Q: The target is D-alanine--poly(phosphoribitol) ligase subunit 2 from Pseudonocardia: MNHVGAPSESVEARVRGIVEDLLTVSVVSVDVDLVDTGLLDSLALVTIIGGMEDEFGCELPLEEFDPSDFRTITGIAAFVQRVGVAEALPSAAADA

The starting antibody Fv, numbered sequentially along each chain, is: VH: DVQLQESGPGLVKPSQSLSLTCTVTGYSITDDYNWNWIRQFPGNELEWMGYISYRGRAYYNPSLKSRISITRDTSKNQFFLQLNPVTTEDTATYYCARIVIVDDDRPYWGQGTLVTVSA VL: DIKMTQSPSLMSASPGEKVTMTCSASSSRSAVYWYQQKPRSSPKPWIYLTSNLASGVPARFSGSGSGTSYSLTISSMEAEDAATYYCQQPYIMTITFGAGTKLEIK

The two are predicted to dock like this:
Amino acid sequence: MNHVGAPSESVEARVRGIVEDLLTVSVVSVDVDLVDTGLLDSLALVTIIGGMEDEFGCELPLEEFDPSDFRTITGIAAFVQRVGVAEALPSAAADA
Amino acid sequence: DVQLQESGPGLVKPSQSLSLTCTVTGYSITDDYNWNWIRQFPGNELEWMGYISYRGRAYYNPSLKSRISITRDTSKNQFFLQLNPVTTEDTATYYCARIVIVDDDRPYWGQGTLVTVSA
Amino acid sequence: DIKMTQSPSLMSASPGEKVTMTCSASSSRSAVYWYQQKPRSSPKPWIYLTSNLASGVPARFSGSGSGTSYSLTISSMEAEDAATYYCQQPYIMTITFGAGTKLEIK
């Protein structure tokens, strides 16, 4: 009955859903430049970062953050995959 | 062709619940888009009330959040508005709509249904 | 706490005149959508994503703007353009409409 965030969806599909929900828009192309459209300002960006952290259950590394990564859904998904892969590998070595 | 059609009672008493149905044909509400409720008051002001996304998540105008619920029945391709309780200030024409599309010009509005809230 | 202010609330234009109406946001910014509404009809999509004409909209219409200030322009007024125009802005889990500009033909 609870169908929020199906675990088998691709990272890109999950990112697309979160961005669409948080920005209250439908985005047919994942390559649309959200900054050029005017949809993505600094508050929206902070909101999206928080949404990604909630969805993927991790803190995003701010020191690796480049605002250009968040211009498109594709860029956001690539960023999440890049830091998620790095987190998975070093997390086995890291003692919390 | 995609069509949205509102249905429900046109007269509701104050302090009771307003319930409306939007029936969508020509597109599955689970495939894409946000499925909105919007109302227009007698003075012509438009108010976005909320939507349910194709993923089944509902989002509401903060001014209504204590009184509003938007749900769906995917087997009937319908989504619903419930507003409870209502006052005479809720008298409006209620629309369902698929709007706010970034890279496509395929929005659709229903024809609207007038709901009068009166004792 | 987004507020959309449309200006003017009412205007008139003669056939052939250039018409410009504005829509401004109070404290946040997003792309703007425009709708045309005639009496007893639902709003019609007119301009999406600030500057793109919806299907069937005459080329005399244009939209522009960025930040907190947006406009809809008719290069040469025609009688069929008399209507109320609403701007609308999506932003962070909310959607807000302006109060409308009523455009009349002289």

A: All structures and outcomes here are computed rather than measured, so real binding may differ.

Q: The first design is VH D32G with VL S30N/A31V/M93R. On the target, VH Asp32 pairs with Arg16 but lies near Glu20, VL Ser30 and Ala31 graze the Thr37–Leu39 loop, and VL Met93 meets Leu22. What happens?

A: Predicted binding is stronger, and this becomes the incumbent. VL Asn30 rests against target Gly38, Val31 against Leu39, and Arg93 keeps the contact and backbone hydrogen bond with Leu22. VH Gly32 gives up both the salt bridge and the repulsion. Fuller loop packing may help, though no change is isolated.

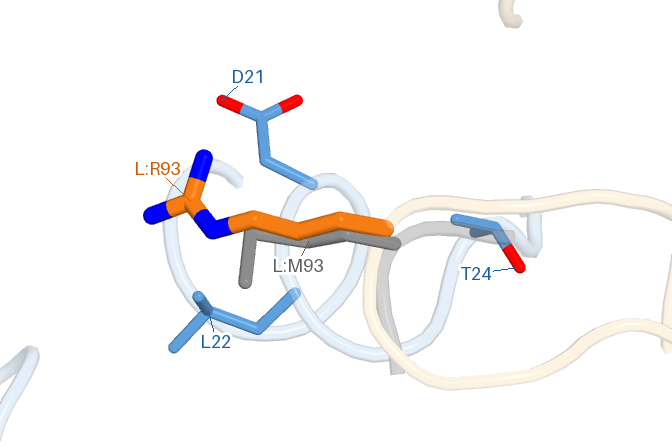
VL M93R near target Asp21, Leu22 and Thr24, with the old side chain gray, the new one orange and the target blue. In every panel, a dashed line is a polar contact in that particular model; some don't hold up in repeat predictions, and the text doesn't count them.

Q: What about VH Y33F/N34F/Y51R with VL R93P? VH Tyr33 skims target Ser26, Asn34 hydrogen-bonds to Val25 and Ser26, and Tyr51 to Asp21's backbone; VL Arg93 holds Leu22.

A: The calculation strongly disfavors it and finds no reliable pose. Phenylalanine lacks asparagine's polar amide and proline lacks a backbone NH, so several hydrogen bonds could be at risk.

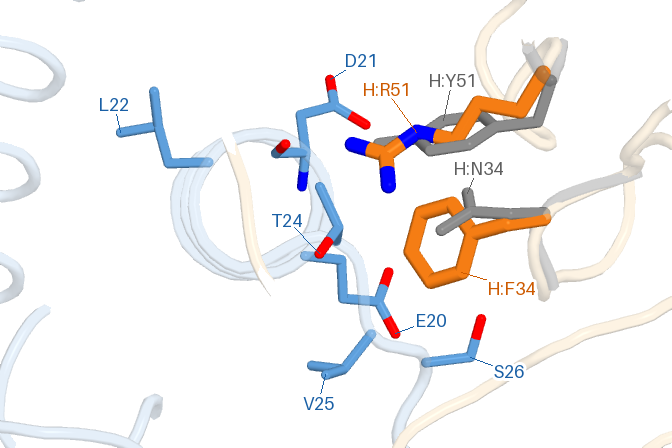
VH N34F/Y51R overlaid on the incumbent's pose, beside target Asp21, Thr24, Val25 and Ser26.

Q: Next is VH R55T/D104Y with VL Y91F/R93I. VH Arg55 reaches target Glu9 and Gly17, and Asp104 touches Val28; VL Tyr91 and Arg93 form backbone bonds with Thr24 and Leu22.

A: Predicted binding is much weaker, with no settled arrangement. Threonine cannot reproduce arginine's reach or charge, which may contribute.

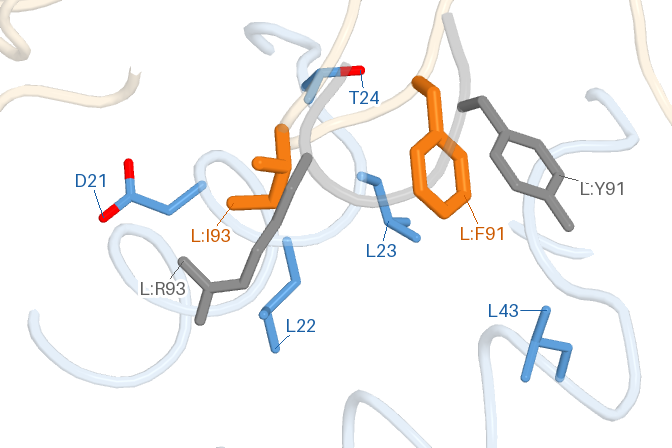
VL Y91F/R93I overlaid on the incumbent's pose, near target Leu22, Thr24 and Leu43.

Q: And VH Y51V/Y54H/V100I with VL Y91V? VH Tyr51 contacts target Asp21 and Thr24, Tyr54 brushes the Ala13–Glu20 helix, and Val100 lies along Val25 and Ser26; VL Tyr91 bonds to Thr24.

A: It is a far poorer predicted binder, and its placement is uncertain. Trading two aromatic rings for valines may leave gaps around target Thr24.

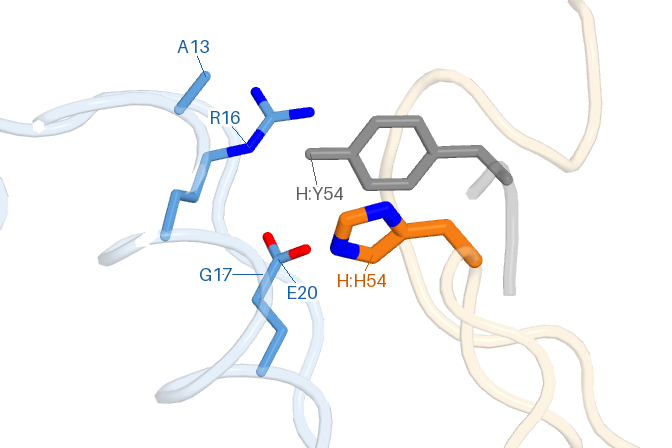
VH Y54H beside target Ala13, Arg16, Gly17 and Glu20.

Q: How does VH I101V with VL V31A/Y91F/T94S fare? VH Ile101 grazes target Ser26 and Val28, VL Val31 touches Leu39, and VL Tyr91 and Thr94 hydrogen-bond to Thr24.

A: These changes are predicted to destabilize the complex greatly, leaving no dependable pose. Each trims a side chain, so small losses may add up, including the packing against target Leu39.

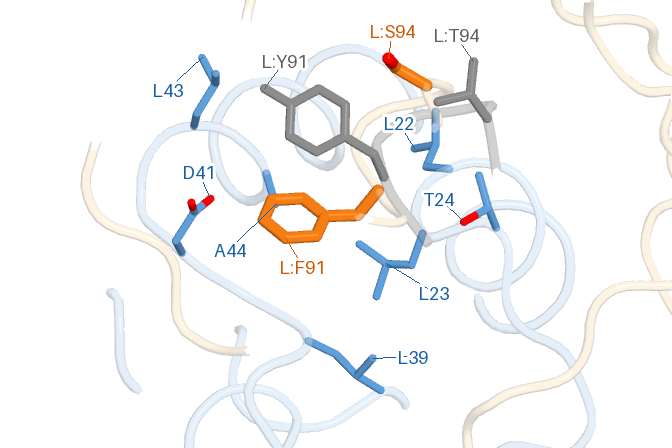
VL Y91F/T94S near target Thr24, Asp41 and Leu43.

Q: Consider VH R57S/I101R. Arg57 forms a salt bridge with target Glu55, while Ile101 lightly touches Ser26 and Val28.

A: The pair is heavily disfavored by the calculation, and the docking is unresolved. Serine cannot keep the salt bridge, and a long, charged Arg101 may fit poorly beside target Val28. Either could matter.

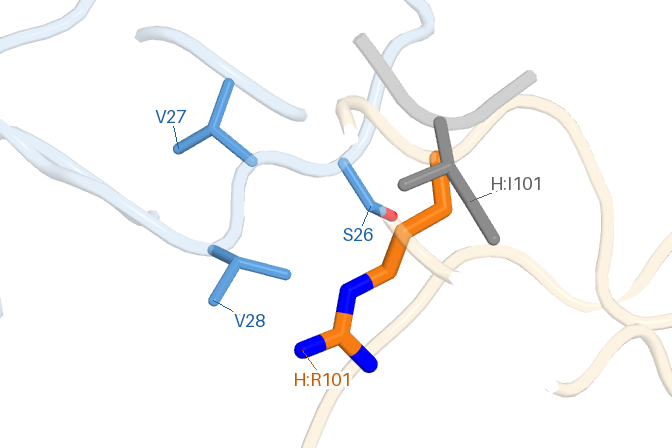
VH I101R beside target Ser26, Val27 and Val28.

Q: What of VH R57K/D104S with VL R29L/I95R? VH Arg57 pairs with target Glu55 and Asp104 touches Val28; VL Arg29 pairs with Asp41 and Ile95 skims Thr24.

A: Much weaker binding is predicted, without a trustworthy pose. VL Leu29 cannot form the salt bridge to target Asp41, and VL Arg95 may be awkward to accommodate near Thr24.

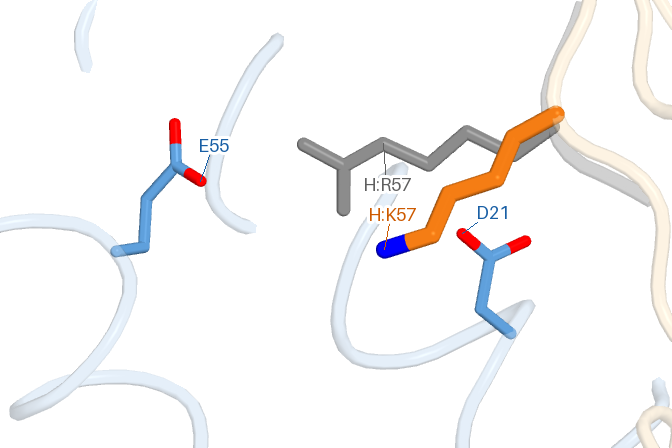
VH R57K overlaid on the incumbent's pose, with target Asp21 and Glu55.

Q: Now VH N34S with VL L49N/I92L/R93D. VH Asn34 bonds to target Val25 and Ser26; VL Leu49 touches Thr37, Ile92 brushes the Leu43–Thr47 helix, and Arg93 holds Leu22.

A: This is a much poorer predicted binder that the model cannot place reliably. VL Asp93 would bring negative charge near target Asp21, and VH Ser34 may be too short for asparagine's bonding.

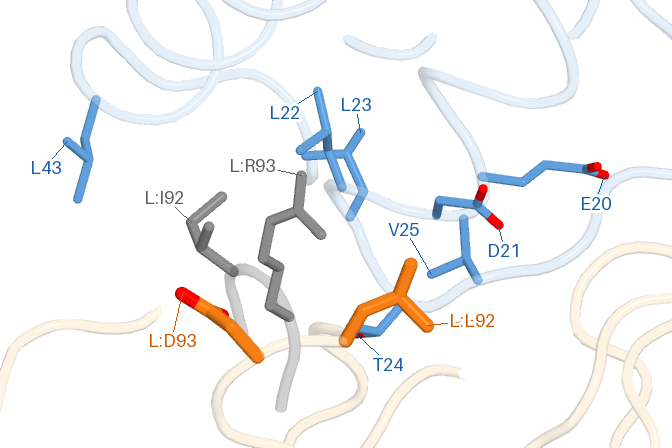
VL I92L/R93D overlaid on the incumbent's pose, near target Asp21, Leu22 and Leu43.

Q: What does VH Y54F with VL N30D do? VH Tyr54 has slight contact with the target's Ala13–Glu20 helix, and VL Asn30 sits against Gly38.

A: It is predicted to destabilize the complex severely, and no clear pose emerges. Repulsion between VL Asp30 and target Asp41 is plausible, but the lost tyrosine hydroxyl cannot be excluded.

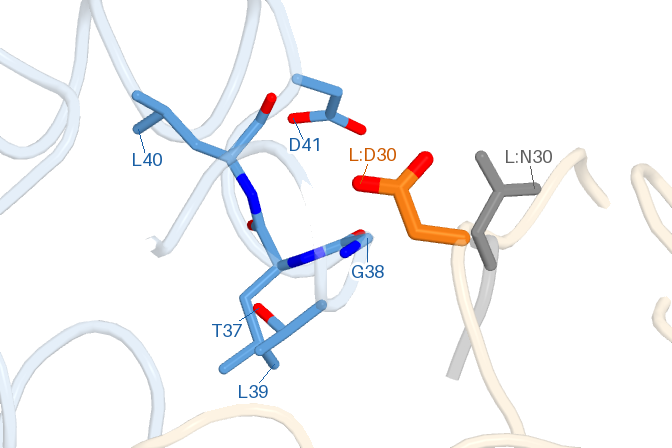
VL N30D overlaid on the incumbent's pose, beside target Gly38, Leu39 and Asp41.

Q: Take VH Y51L/R55Y/D104L with VL R29K. VH Tyr51 contacts target Asp21 and Thr24, Arg55 contacts Glu9 and Gly17, and Asp104 touches Val28; VL Arg29 pairs with Asp41.

A: Predicted binding is far weaker, and the orientation is undetermined. Losing both the ring at VH 51 and the charge at VH 55 may loosen CDR-H2's hold on this acidic face.

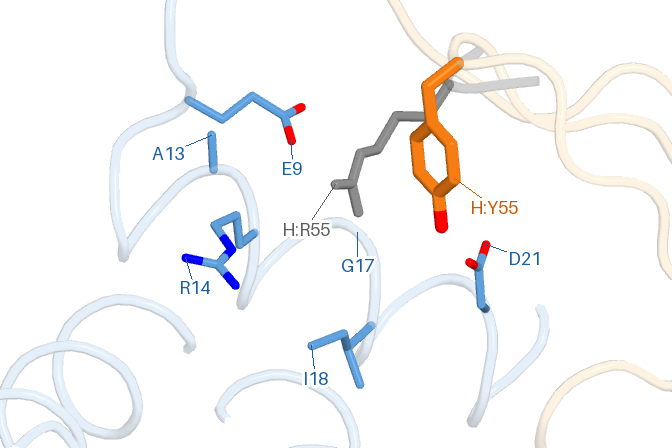
VH R55Y overlaid on the incumbent's pose, near target Glu9, Gly17 and Asp21.

Q: And VH Y33K with VL N30D/R93W/I95N? VH Tyr33 skims target Ser26 and Val28; VL Asn30 touches Gly38, Arg93 holds Leu22, and Ile95 grazes Thr24.

A: The calculation disfavors it sharply and settles on no pose. N30D recurs from the ninth design, adding to the suspicion of repulsion, though bulky VL Trp93 could also interfere.

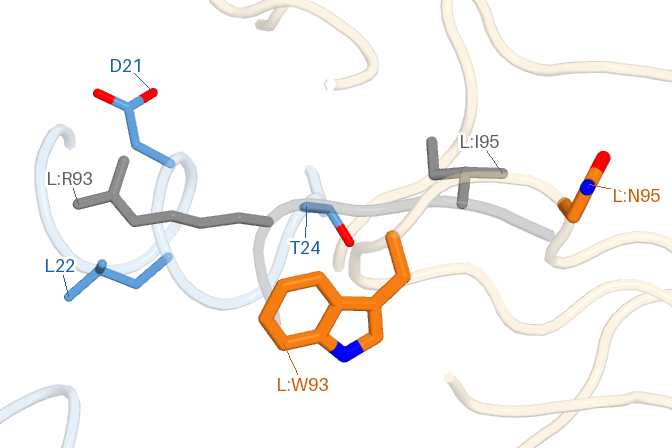
VL R93W/I95N overlaid on the incumbent's pose, by target Asp21, Leu22 and Thr24.

Q: How about VH R55H/I101L/V102H with VL R93V? VH Arg55 meets target Glu9 and Gly17, Ile101 grazes Ser26, and Val102 nestles among Val25, Val27, Thr37 and Leu39; VL Arg93 holds Leu22.

A: The result is a far poorer predicted binder with no credible docking. A larger, polar histidine probably suits Val102's mostly hydrophobic niche badly, although three other changes accompany it.

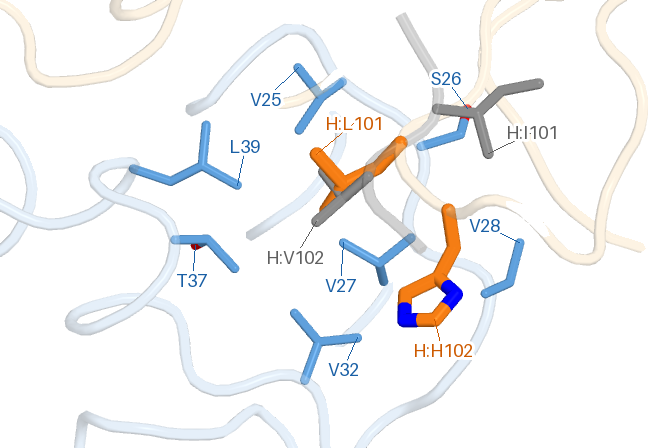
VH V102H/I101L near target Val25, Ser26, Val27, Thr37 and Leu39.

Q: Next comes VH Y51F/D104S. Tyr51 hydrogen-bonds to target Asp21's backbone and touches Thr24, and Asp104 lies against Val28.

A: The calculation favors this pair, making it the incumbent. VH Phe51 loses the hydrogen bond but presses against both Asp21 and Thr24, while Ser104 only brushes Val28. VL Ile92 regains a contact with target Leu43 lost in the first design. The ring apparently suffices without its hydroxyl, and shedding a negative charge may suit this acidic target.

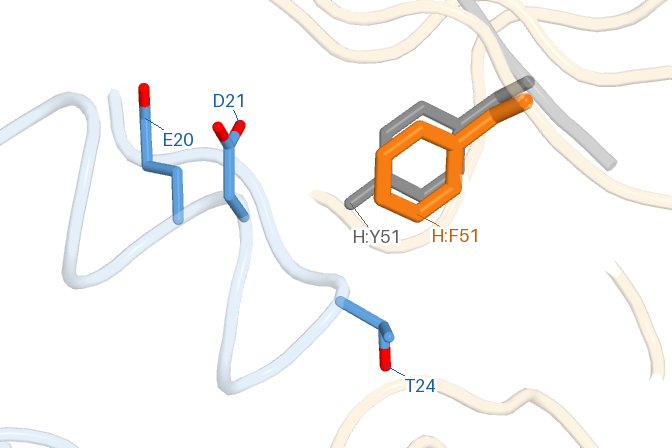
VH Y51F beside target Glu20, Asp21 and Thr24.

Q: What about VH D31S/Y59I/R106D with VL T94L? VH Asp31 and Arg106 have no steady target contact, VH Tyr59 touches Asp21, and VL Thr94 makes a backbone bond with Thr24.

A: These are predicted to stabilize the complex and are carried forward as the incumbent. VL Leu94 keeps the bond, VH Ile59 only grazes Asp21, and VH Ser31 and Asp106 stay clear. VH Arg57 loses its salt bridge to target Glu55, so that pairing seems dispensable. The contacts do not explain the gain.

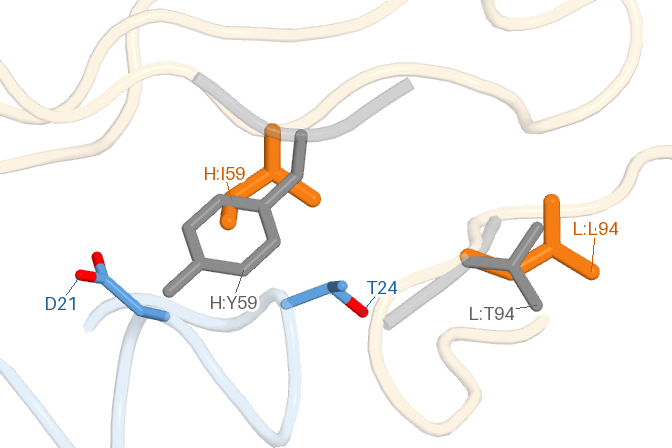
VL T94L and VH Y59I near target Asp21 and Thr24.

Q: Then VH F51I with VL L94F? VH Phe51 lies against target Asp21 and Thr24, and VL Leu94 bonds to Thr24 through the backbone.

A: Predicted binding is weaker. VL Phe94 retains the bond, but VH Ile51 has no steady contact. VH Asn34 and Tyr54 gain hydrogen bonds to the target helix, while VH Asp103 loses those to Val28 and Ser29. The binder may shift without the ring's support.

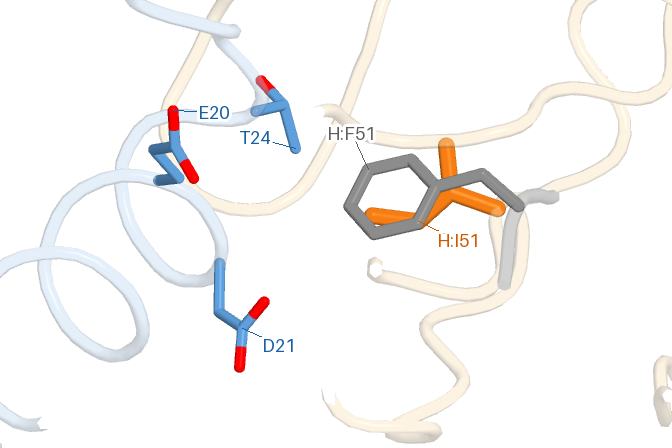
VH F51I beside target Glu20, Asp21 and Thr24.

Q: How does VH F51A/R55K do? Phe51 covers target Asp21 and Thr24, and Arg55 rests on Gly17.

A: It is strongly disfavored by the calculation, with no well-defined pose. Alanine probably leaves a cavity, and lysine keeps the charge but lacks arginine's flat end for lying against the helix.

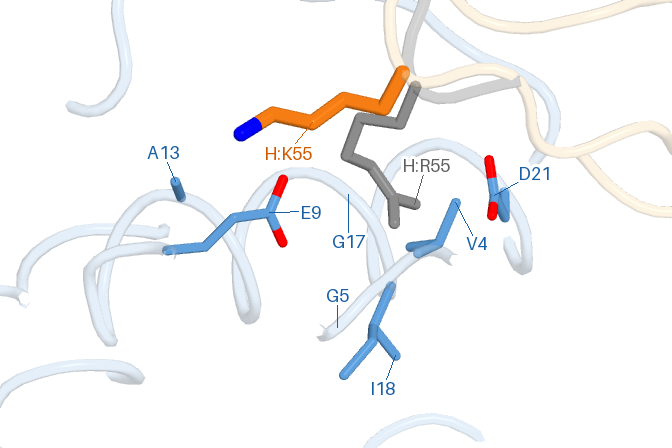
VH R55K overlaid on the incumbent's pose, near target Glu9, Gly17 and Asp21.

Q: And VH R55F/D103W? Arg55 touches target Gly17, while Asp103 contacts Val27, Val28 and Val32 and hydrogen-bonds to the backbone of Val28 and Ser29.

A: A large destabilization of the complex is predicted, and the pose is unclear. Tryptophan cannot accept hydrogen bonds as aspartate does, and either aromatic could crowd its site.

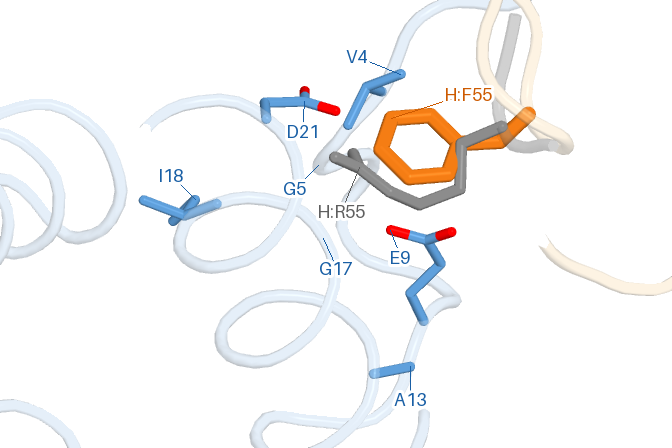
VH R55F overlaid on the incumbent's pose, near target Ala13, Gly17 and Asp21.

Q: What happens with VH F51N/D103L? Phe51 meets target Asp21 and Thr24, and Asp103 grips the Val27–Val32 loop.

A: It is a poorer predicted binder. VH Asn51 makes no lasting contact, and Leu103 keeps only Val32, although VH Ile59 now leans on Asp21. Lost ring packing and lost hydrogen bonds could both contribute.

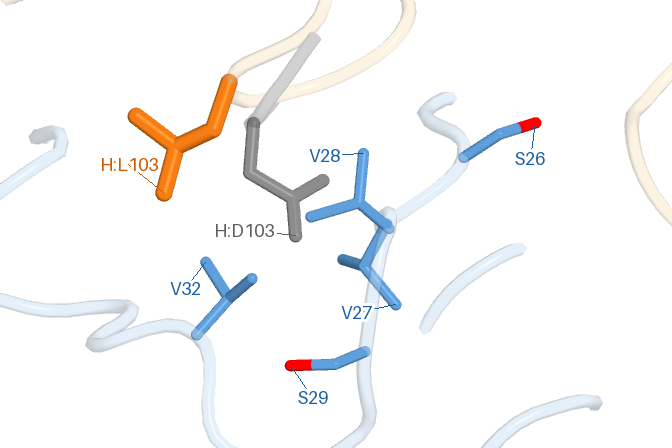
VH D103L beside target Val27, Val28, Ser29 and Val32.

Q: Which design is best overall?

A: The fourteenth, carrying VH D31S/D32G/Y51F/Y59I/D104S/R106D and VL S30N/A31V/M93R/T94L. Its predicted binding is far stronger than the start's, with moderate confidence in the interface. Its sequence is: VH: DVQLQESGPGLVKPSQSLSLTCTVTGYSITSGYNWNWIRQFPGNELEWMGFISYRGRAIYNPSLKSRISITRDTSKNQFFLQLNPVTTEDTATYYCARIVIVDSDDPYWGQGTLVTVSA VL: DIKMTQSPSLMSASPGEKVTMTCSASSSRNVVYWYQQKPRSSPKPWIYLTSNLASGVPARFSGSGSGTSYSLTISSMEAEDAATYYCQQPYIRLITFGAGTKLEIK

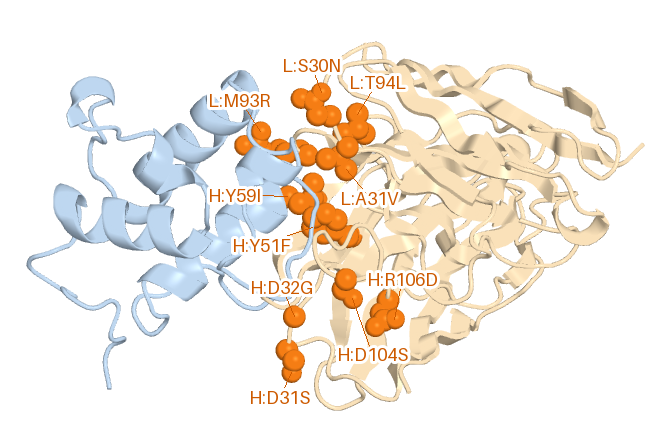
The final complex, with the target pale blue, the binder pale orange and side chains that differ from the start as orange spheres.

Q: What does this target want from a binder?

A: The predictions favor hydrogen bonding along the target's Leu22–Ser29 stretch. VH Asn34, Val100 and Val102 and VL Tyr91, Arg93 and Leu94 make bonds involving backbone, and VH Asp103 supplies a short hydrogen-bond acceptor for Val28 and Ser29.

Around these they favor compact hydrophobic side chains: VH Val102 among target Val25, Val27 and Leu39, VL Val31 at Leu39, and VL Ile92 at Leu43. VH 51 appears to need an aromatic ring against Asp21 and Thr24. Arginine suits VH 55 over Gly17 and VL 29 opposite Asp41.

Designs fare worse in the predictions when they remove that ring, replace either arginine, put acids at VL 30 or 93, or add bulk at VH 102 or 103. Because the changes always come in groups, each preference remains an inference.